Side-chain swaps in a nanobody designed against ribosome-binding factor A

The target is bacterial ribosome-binding factor A: MADRDRKNLKFANILKYQITQIIQKELSDPRIGFITITNIKISSDRRRATVYVSILGDEKQKKESLKGLTSAAGFIRHTLSRKIETRFTPEIEFIEDINPATRVEEILREIEGSKEQ

Starting nanobody, numbered sequentially along its chain: QVQLQESGGGSVQPGGSLTLSCAASGYSVRSMHMGWFRQAPGKENEGVAAIRARSGSTTYADSVKGRFTISRDNAKDTVYLRMNSLKPEDTAIYYCASIKVDRELGRREFYWGQGTQVTVSS

Predicted structure:
Amino acid sequence: MADRDRKNLKFANILKYQITQIIQKELSDPRIGFITITNIKISSDRRRATVYVSILGDEKQKKESLKGLTSAAGFIRHTLSRKIETRFTPEIEFIEDINPATRVEEILREIEGSKEQ
Amino acid sequence: QVQLQESGGGSVQPGGSLTLSCAASGYSVRSMHMGWFRQAPGKENEGVAAIRARSGSTTYADSVKGRFTISRDNAKDTVYLRMNSLKPEDTAIYYCASIKVDRELGRREFYWGQGTQVTVSS
Repeated sequence: MADRDRKNLKFANILKYQITQIIQKELSDPRIGFITITNIKISSDRRRATVYVSILGDEKQKKESLKGLTSAAGFIRHTLSRKIETRFTPEIEFIEDINPATRVEEILREIEGSKEQ
Repeated sequence: QVQLQESGGGSVQPGGSLTLSCAASGYSVRSMHMGWFRQAPGKENEGVAAIRARSGSTTYADSVKGRFTISRDNAKDTVYLRMNSLKPEDTAIYYCASIKVDRELGRREFYWGQGTQVTVSS
């Protein structure tokens, strides 16, 4: 694995921990329900982070939770910049991960198959 | 202010059953969103089941649908997780969680229990 990829994985794990803490301890928006971060993908230039979330609730609770998280994205980015000593904090986007285990496994299998060719 | 205490964890063989309890104090269980989460060693925290404040409508993670049932007893301020057909992959620390929502003040308060161990092995 290239050094850049290894550094991005370490950075994603730091973001996952910190964003989880912010969601649980620092967000007060009542629309936000039970959230689990299932994955974070960071763009190669580290300017964007896509945060995949699993939301435990009915469809209304899921929609409200995603709206609340999206509204909080700026606050989360600002809070991250104060908690993590880095020159650039990525912009944060939340996407619901509807079938996290199946989707991730399918994507990984496709990538592995392509490399074999 | 809200305190959650889990109990009922233990060791069982595959195919066995357990029922977890979560006793809440400091606020009415009926008025909070209640849920169960679990964390296995070396794995991510996973939401398992939830019951909505007031309406009592329930939701489940795909991994436990048909095997686990969340319920609540509002008179005792207790939430239950009945786990049937247990598998080794259900081995984890199970946490009770609650969300107290005050929409007039625009506040959301999240509470965790201490956790209870469930081990499924032959």

All structures and binding effects described here are computed predictions rather than measurements.

1. The first design swaps binder A to H at position 50 in CDR2, and S to T at position 98 and G to K at position 106 in CDR3. Predicted affinity is much lower than for the starting nanobody, which remains the reference, the best design so far. A50 originally rests against target F34 and L56, while the other two positions only graze the target. The variant cannot be placed reliably. Histidine may crowd the hydrophobic contact, but its effect is not isolated.

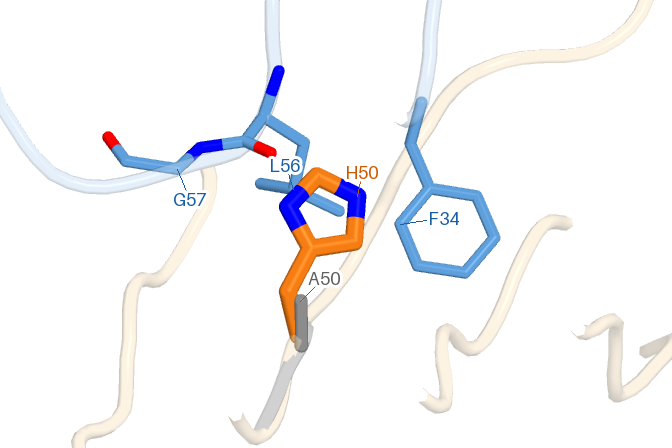
A to H at position 50, overlaid on the reference pose near target F34, L56 and G57, with the old side chain gray, the new one orange and target residues blue. Only one of the repeated predictions is pictured each time, with dashes for its possible hydrogen bonds; the description keeps to bonds found in a majority of the models.

2. Swapping R to H at position 108 in CDR3 makes predicted affinity much lower. In the reference, R108 hydrogen-bonds to the backbone of target I23, L27, I32 and G33 and lies along S28, D29 and I32. No dependable pose emerges with histidine, which probably lacks the reach and hydrogen-bond donors to serve this loop.

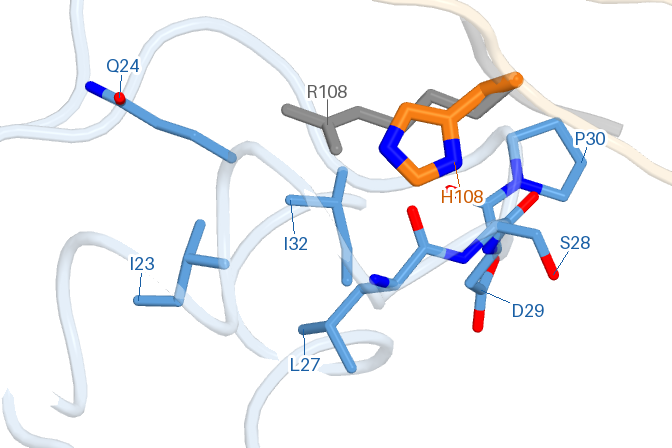
R to H at position 108, overlaid on the reference pose beside target I23, L27, S28, D29 and I32.

3. With F to Q at position 110 in CDR3, predicted affinity is higher, and this design becomes the reference. Phenylalanine sits against target Q24 and F34, whereas glutamine only brushes them. Binder T59 also loses its packing against target D58. Reduced contact does not explain the gain, though a flexible polar side chain may be easier to accommodate beside Q24.

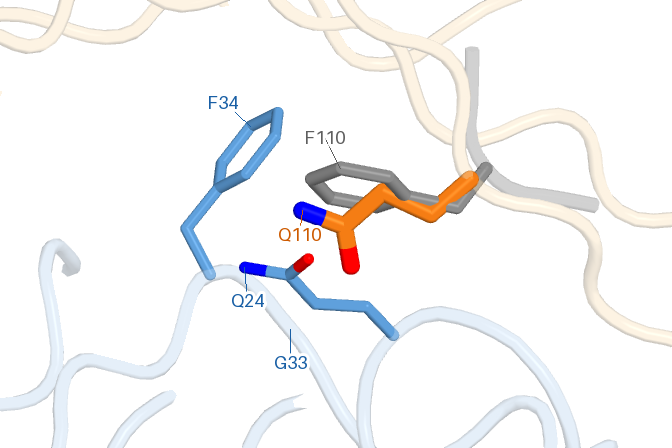
F to Q at position 110, with target Q24, G33 and F34.

4. This design combines S to D at position 31 in CDR1 with K to R at position 100 and R to Y at position 103 in CDR3. Predicted affinity is higher, and all three swaps enter the reference. Positions 31 and 100 make no persistent target contact before or after. R103 makes none either, but Y103 lies against target P30. Aromatic rings pair well with proline, so this is a plausible contribution, although the swaps are not tested separately.

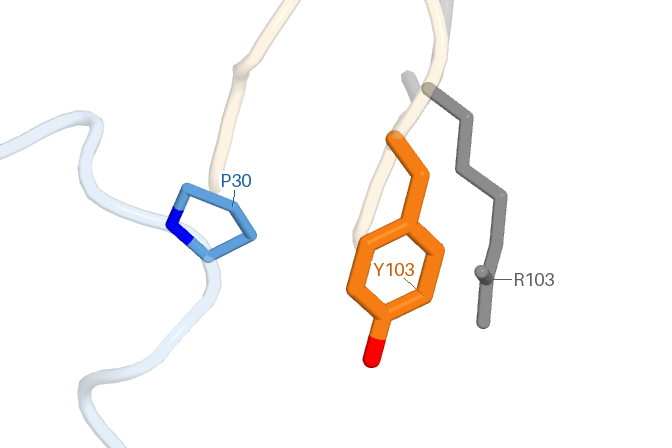
R to Y at position 103, with target P30.

5. The swap of I to L at position 99 in CDR3 gives much lower predicted affinity. Both isomers contact target G33 and F34. Elsewhere, binder R52 loses its salt bridge to target D58, and binder E44 gains contact with target T38. The different branching may shift how the whole nanobody sits.

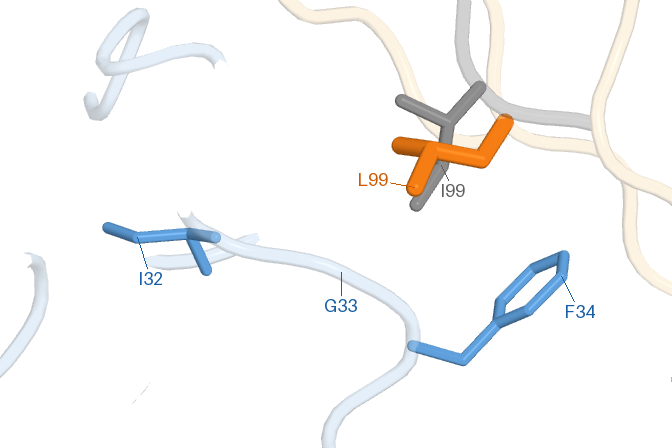
I to L at position 99, with target I32, G33 and F34.

6. Three swaps come together: R to K at position 52 in CDR2, and A to Q at position 97 and Y to Q at position 103 in CDR3. Predicted affinity is lower. K52 keeps the salt bridge to target D58 and the contact with Q61, without arginine's closeness to the like-charged target K60. Q97 meets target F34 as alanine does, and the backbone of binder G47 gains a hydrogen bond to target T36. Q103, however, gives up the contact with target P30. That loss or a polar group beside F34 could account for the decline.

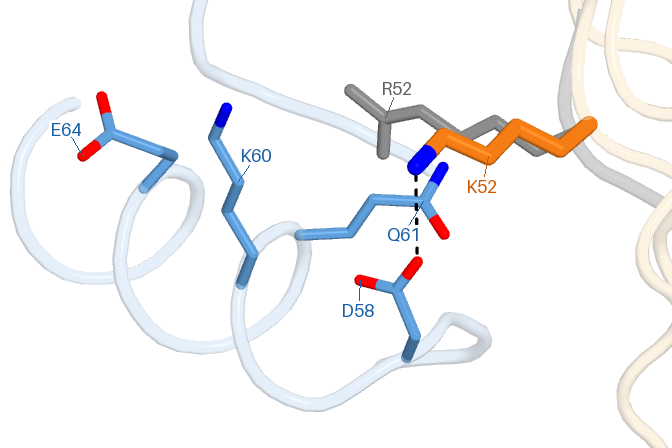
R to K at position 52, with target D58, K60, Q61 and E64.

7. Swapping G to F at position 35 in CDR1 leaves predicted affinity far lower. Glycine lies just within reach of target F34, and the variant has no reliable placement. A position with so little contact may still lack room for a ring.

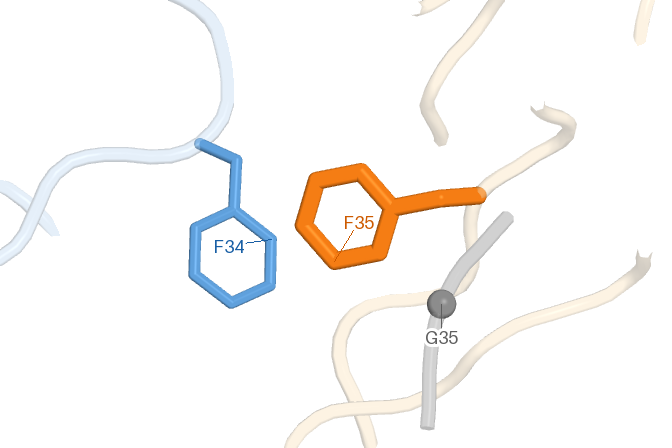
G to F at position 35, with target F34.

8. For A to L at position 50 alone, predicted affinity is much lower. Alanine fits against target F34 and L56, while the leucine variant's pose is uncertain. Leucine preserves the hydrophobic character, so size is the likely problem, consistent with the histidine in design 1.

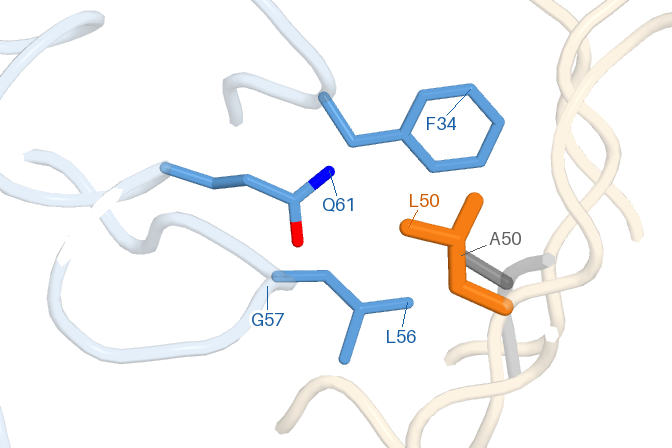
A to L at position 50, with target F34, L56, G57 and Q61.

9. This design carries H to N at position 33 in CDR1, R to D at position 52 and I to L at position 99. Its predicted affinity is far lower. In the reference, H33 and I99 both meet target F34, and R52 pairs with target D58. The new contacts cannot be assigned with confidence. Aspartate would be expected to repel D58, but L99 is already damaging alone, so the share of each swap is unknown.

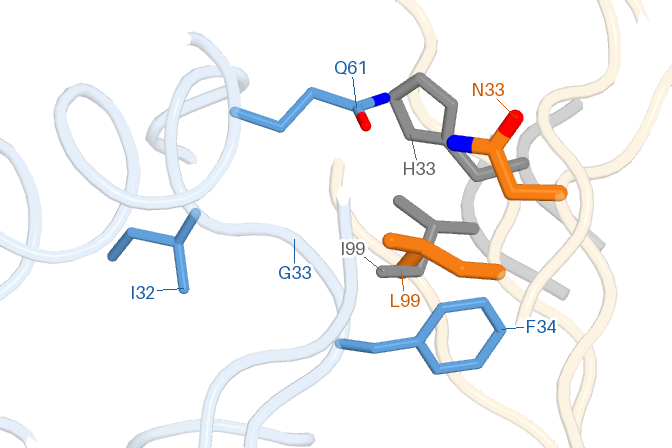
I to L at position 99 and H to N at position 33, with target I32, G33, F34 and Q61.

10. With S to K at position 98, predicted affinity is much lower. Either residue only grazes target F34, yet the salt bridge between binder R52 and target D58 disappears. The long, charged side chain may act indirectly by altering the set of the binder's loops.

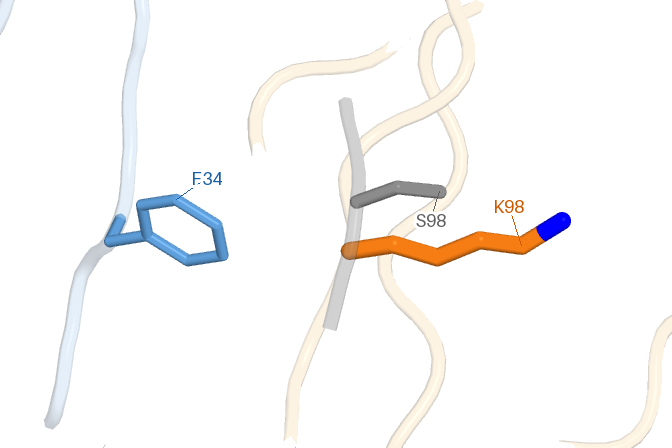
S to K at position 98, with target F34.

11. The swap of H to Y at position 33 yields much lower predicted affinity. Tyrosine keeps histidine's contact with target F34, but binder R52 loses both its salt bridge to target D58 and its contact with Q61. The larger ring plausibly displaces this arginine.

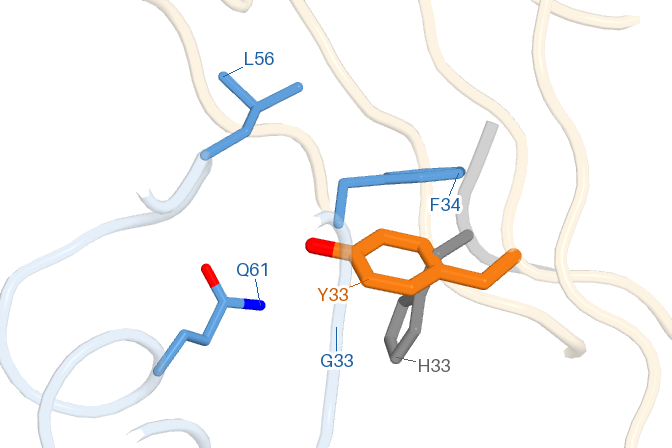
H to Y at position 33, with target G33, F34, L56 and Q61.

12. Swapping Q to F at position 110 restores the starting residue, and predicted affinity is far lower. Phenylalanine again presses against target Q24 and F34, which glutamine only skims, while binder framework residue W112 loses its contact with Q24. The two aromatic side chains may compete for space. Together with design 3, this favors glutamine in both sequence backgrounds.

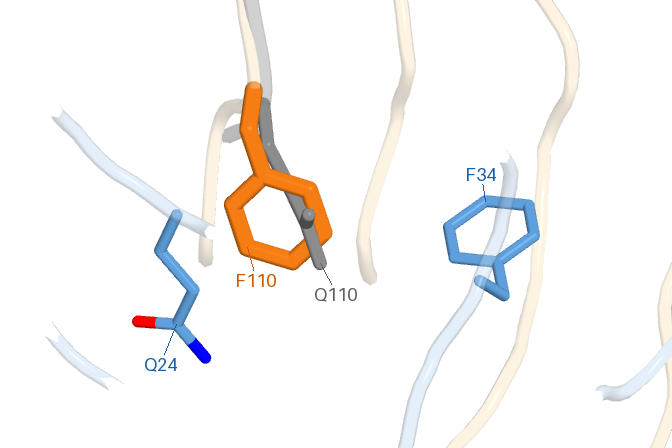
Q to F at position 110, with target Q24 and F34.

13. Within CDR3, this design swaps I to M at position 99, G to M at position 106 and Q to Y at position 110. Predicted affinity is much lower. Of the original residues, only I99 makes close contact, with target G33 and F34, and the variant gives no trustworthy pose. Reshaping position 99 and placing a ring at 110 echo designs 5 and 12, but neither can be singled out.

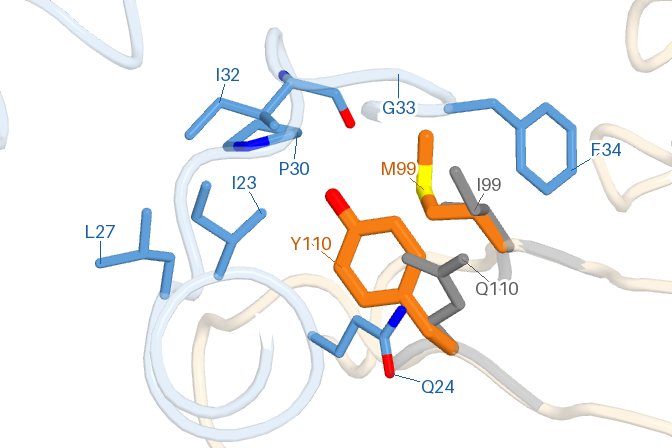
Q to Y at position 110 and I to M at position 99, overlaid on the reference pose near target Q24, I32, G33 and F34.

14. Predicted affinity after the swap of M to Y at position 34 in CDR1 is lower. Both side chains have only marginal contact with target F34, but binder R52 disengages from target D58 and Q61. This binder position usually faces the nanobody core, so the bulkier tyrosine may disturb the interface from within.

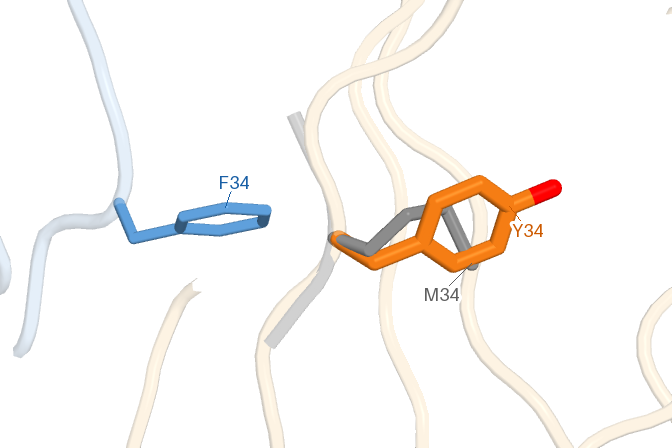
M to Y at binder position 34, with target F34.

15. This design joins T to K at position 59 in CDR2 with A to I at position 97 and R to E at position 108. Predicted affinity is far lower. In the reference, T59 meets target G57 and the D58 backbone, A97 meets target F34, and R108 bonds to the backbone of target I23, I32 and G33. The variant's binding mode is unresolved. Glutamate cannot donate arginine's hydrogen bonds, a likely cost, though the other swaps may contribute.

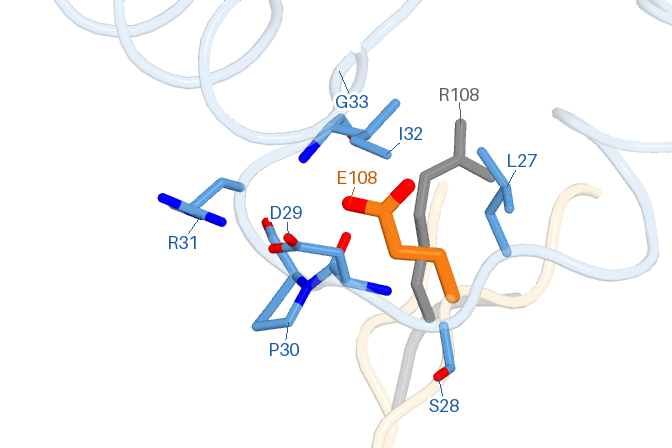
R to E at position 108, overlaid on the reference pose along target L27 to G33.

16. Swapping T to G at position 59 leaves predicted affinity essentially unchanged, and the reference keeps threonine. Its contact with target G57 and hydrogen bond to the D58 backbone give way to faint contacts with L56, G57 and D58. Meanwhile, the backbone of binder G106 gains a hydrogen bond to target S28. Either threonine contributes little or the new bond offsets its loss.

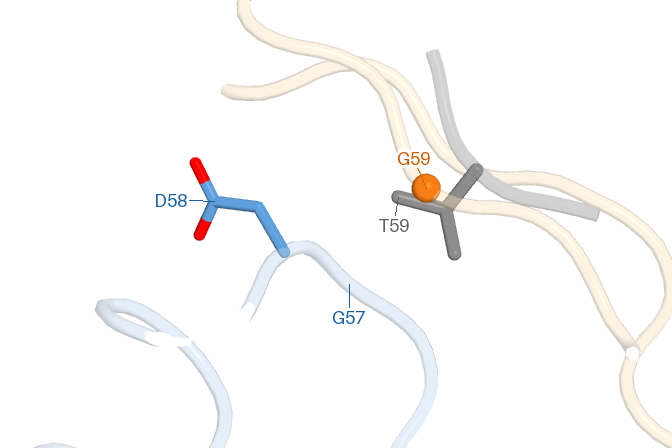
T to G at position 59, with target G57 and D58.

17. With G to I at position 106, predicted affinity is higher, and the swap joins the reference. Like glycine, isoleucine only skims target S28 and P30. New hydrogen bonds appear elsewhere, from binder S57 to target D58 and from binder Y103 to the backbone of target P30. Replacing a flexible glycine may steady CDR3 in a shape that suits the target.

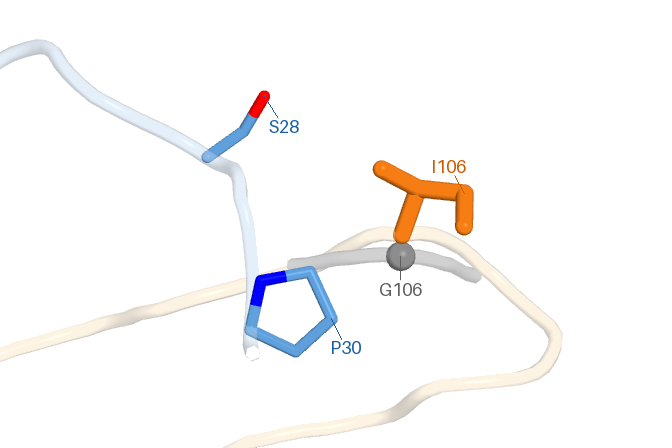
G to I at position 106, with target S28 and P30.

18. The swap of R to L at position 108 gives much lower predicted affinity. Arginine lies along target S28, D29 and I32 and bonds to the backbone of I23, I32 and G33, whereas the leucine variant finds no convincing placement. Along with the histidine and glutamate variants, this suggests that the site needs a long side chain tipped with hydrogen-bond donors.

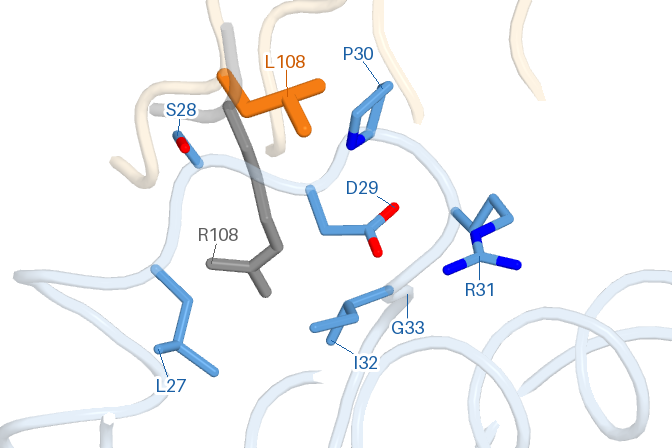
R to L at position 108, overlaid on the reference pose along target L27 to G33.

Design 17 is the best overall, with much higher predicted affinity than the start and a confidently modelled interface. It carries S to D at position 31, K to R at position 100, R to Y at position 103, G to I at position 106 and F to Q at position 110.

Its sequence is: QVQLQESGGGSVQPGGSLTLSCAASGYSVRDMHMGWFRQAPGKENEGVAAIRARSGSTTYADSVKGRFTISRDNAKDTVYLRMNSLKPEDTAIYYCASIRVDYELIRREQYWGQGTQVTVSS

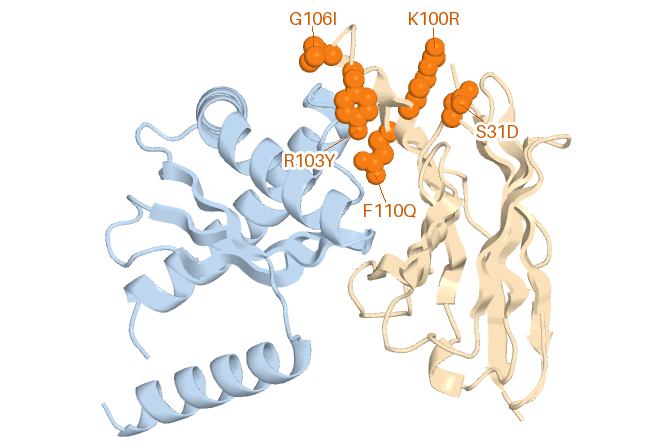
The final complex, with the target pale blue, the binder pale orange and side chains that differ from the start as orange spheres.

The predictions favor a closely fitted, largely hydrophobic pocket around target F34, formed by binder H33, F37, A50, A97 and I99, with F37 and A50 also meeting target L56. They favor keeping binder positions 35 and 50 small, with histidine at 33 and isoleucine at 99. Beside this pocket, binder R108 holds the backbone of target I23, I32 and G33, and no replacement tried is tolerated. Binder R52 supplies a positive charge for target D58, and every design seen to lose that salt bridge has lower predicted affinity.

The predicted gains lie around the rim: glutamine at 110, which shares target Q24 with binder W112, isoleucine at 106, and tyrosine at 103 against target P30, the last introduced together with D31 and R100. The predictions argue against adding bulk in the F34 pocket or at neighboring binder positions 34 and 98, placing an aromatic ring at 110, or giving up arginine at 108.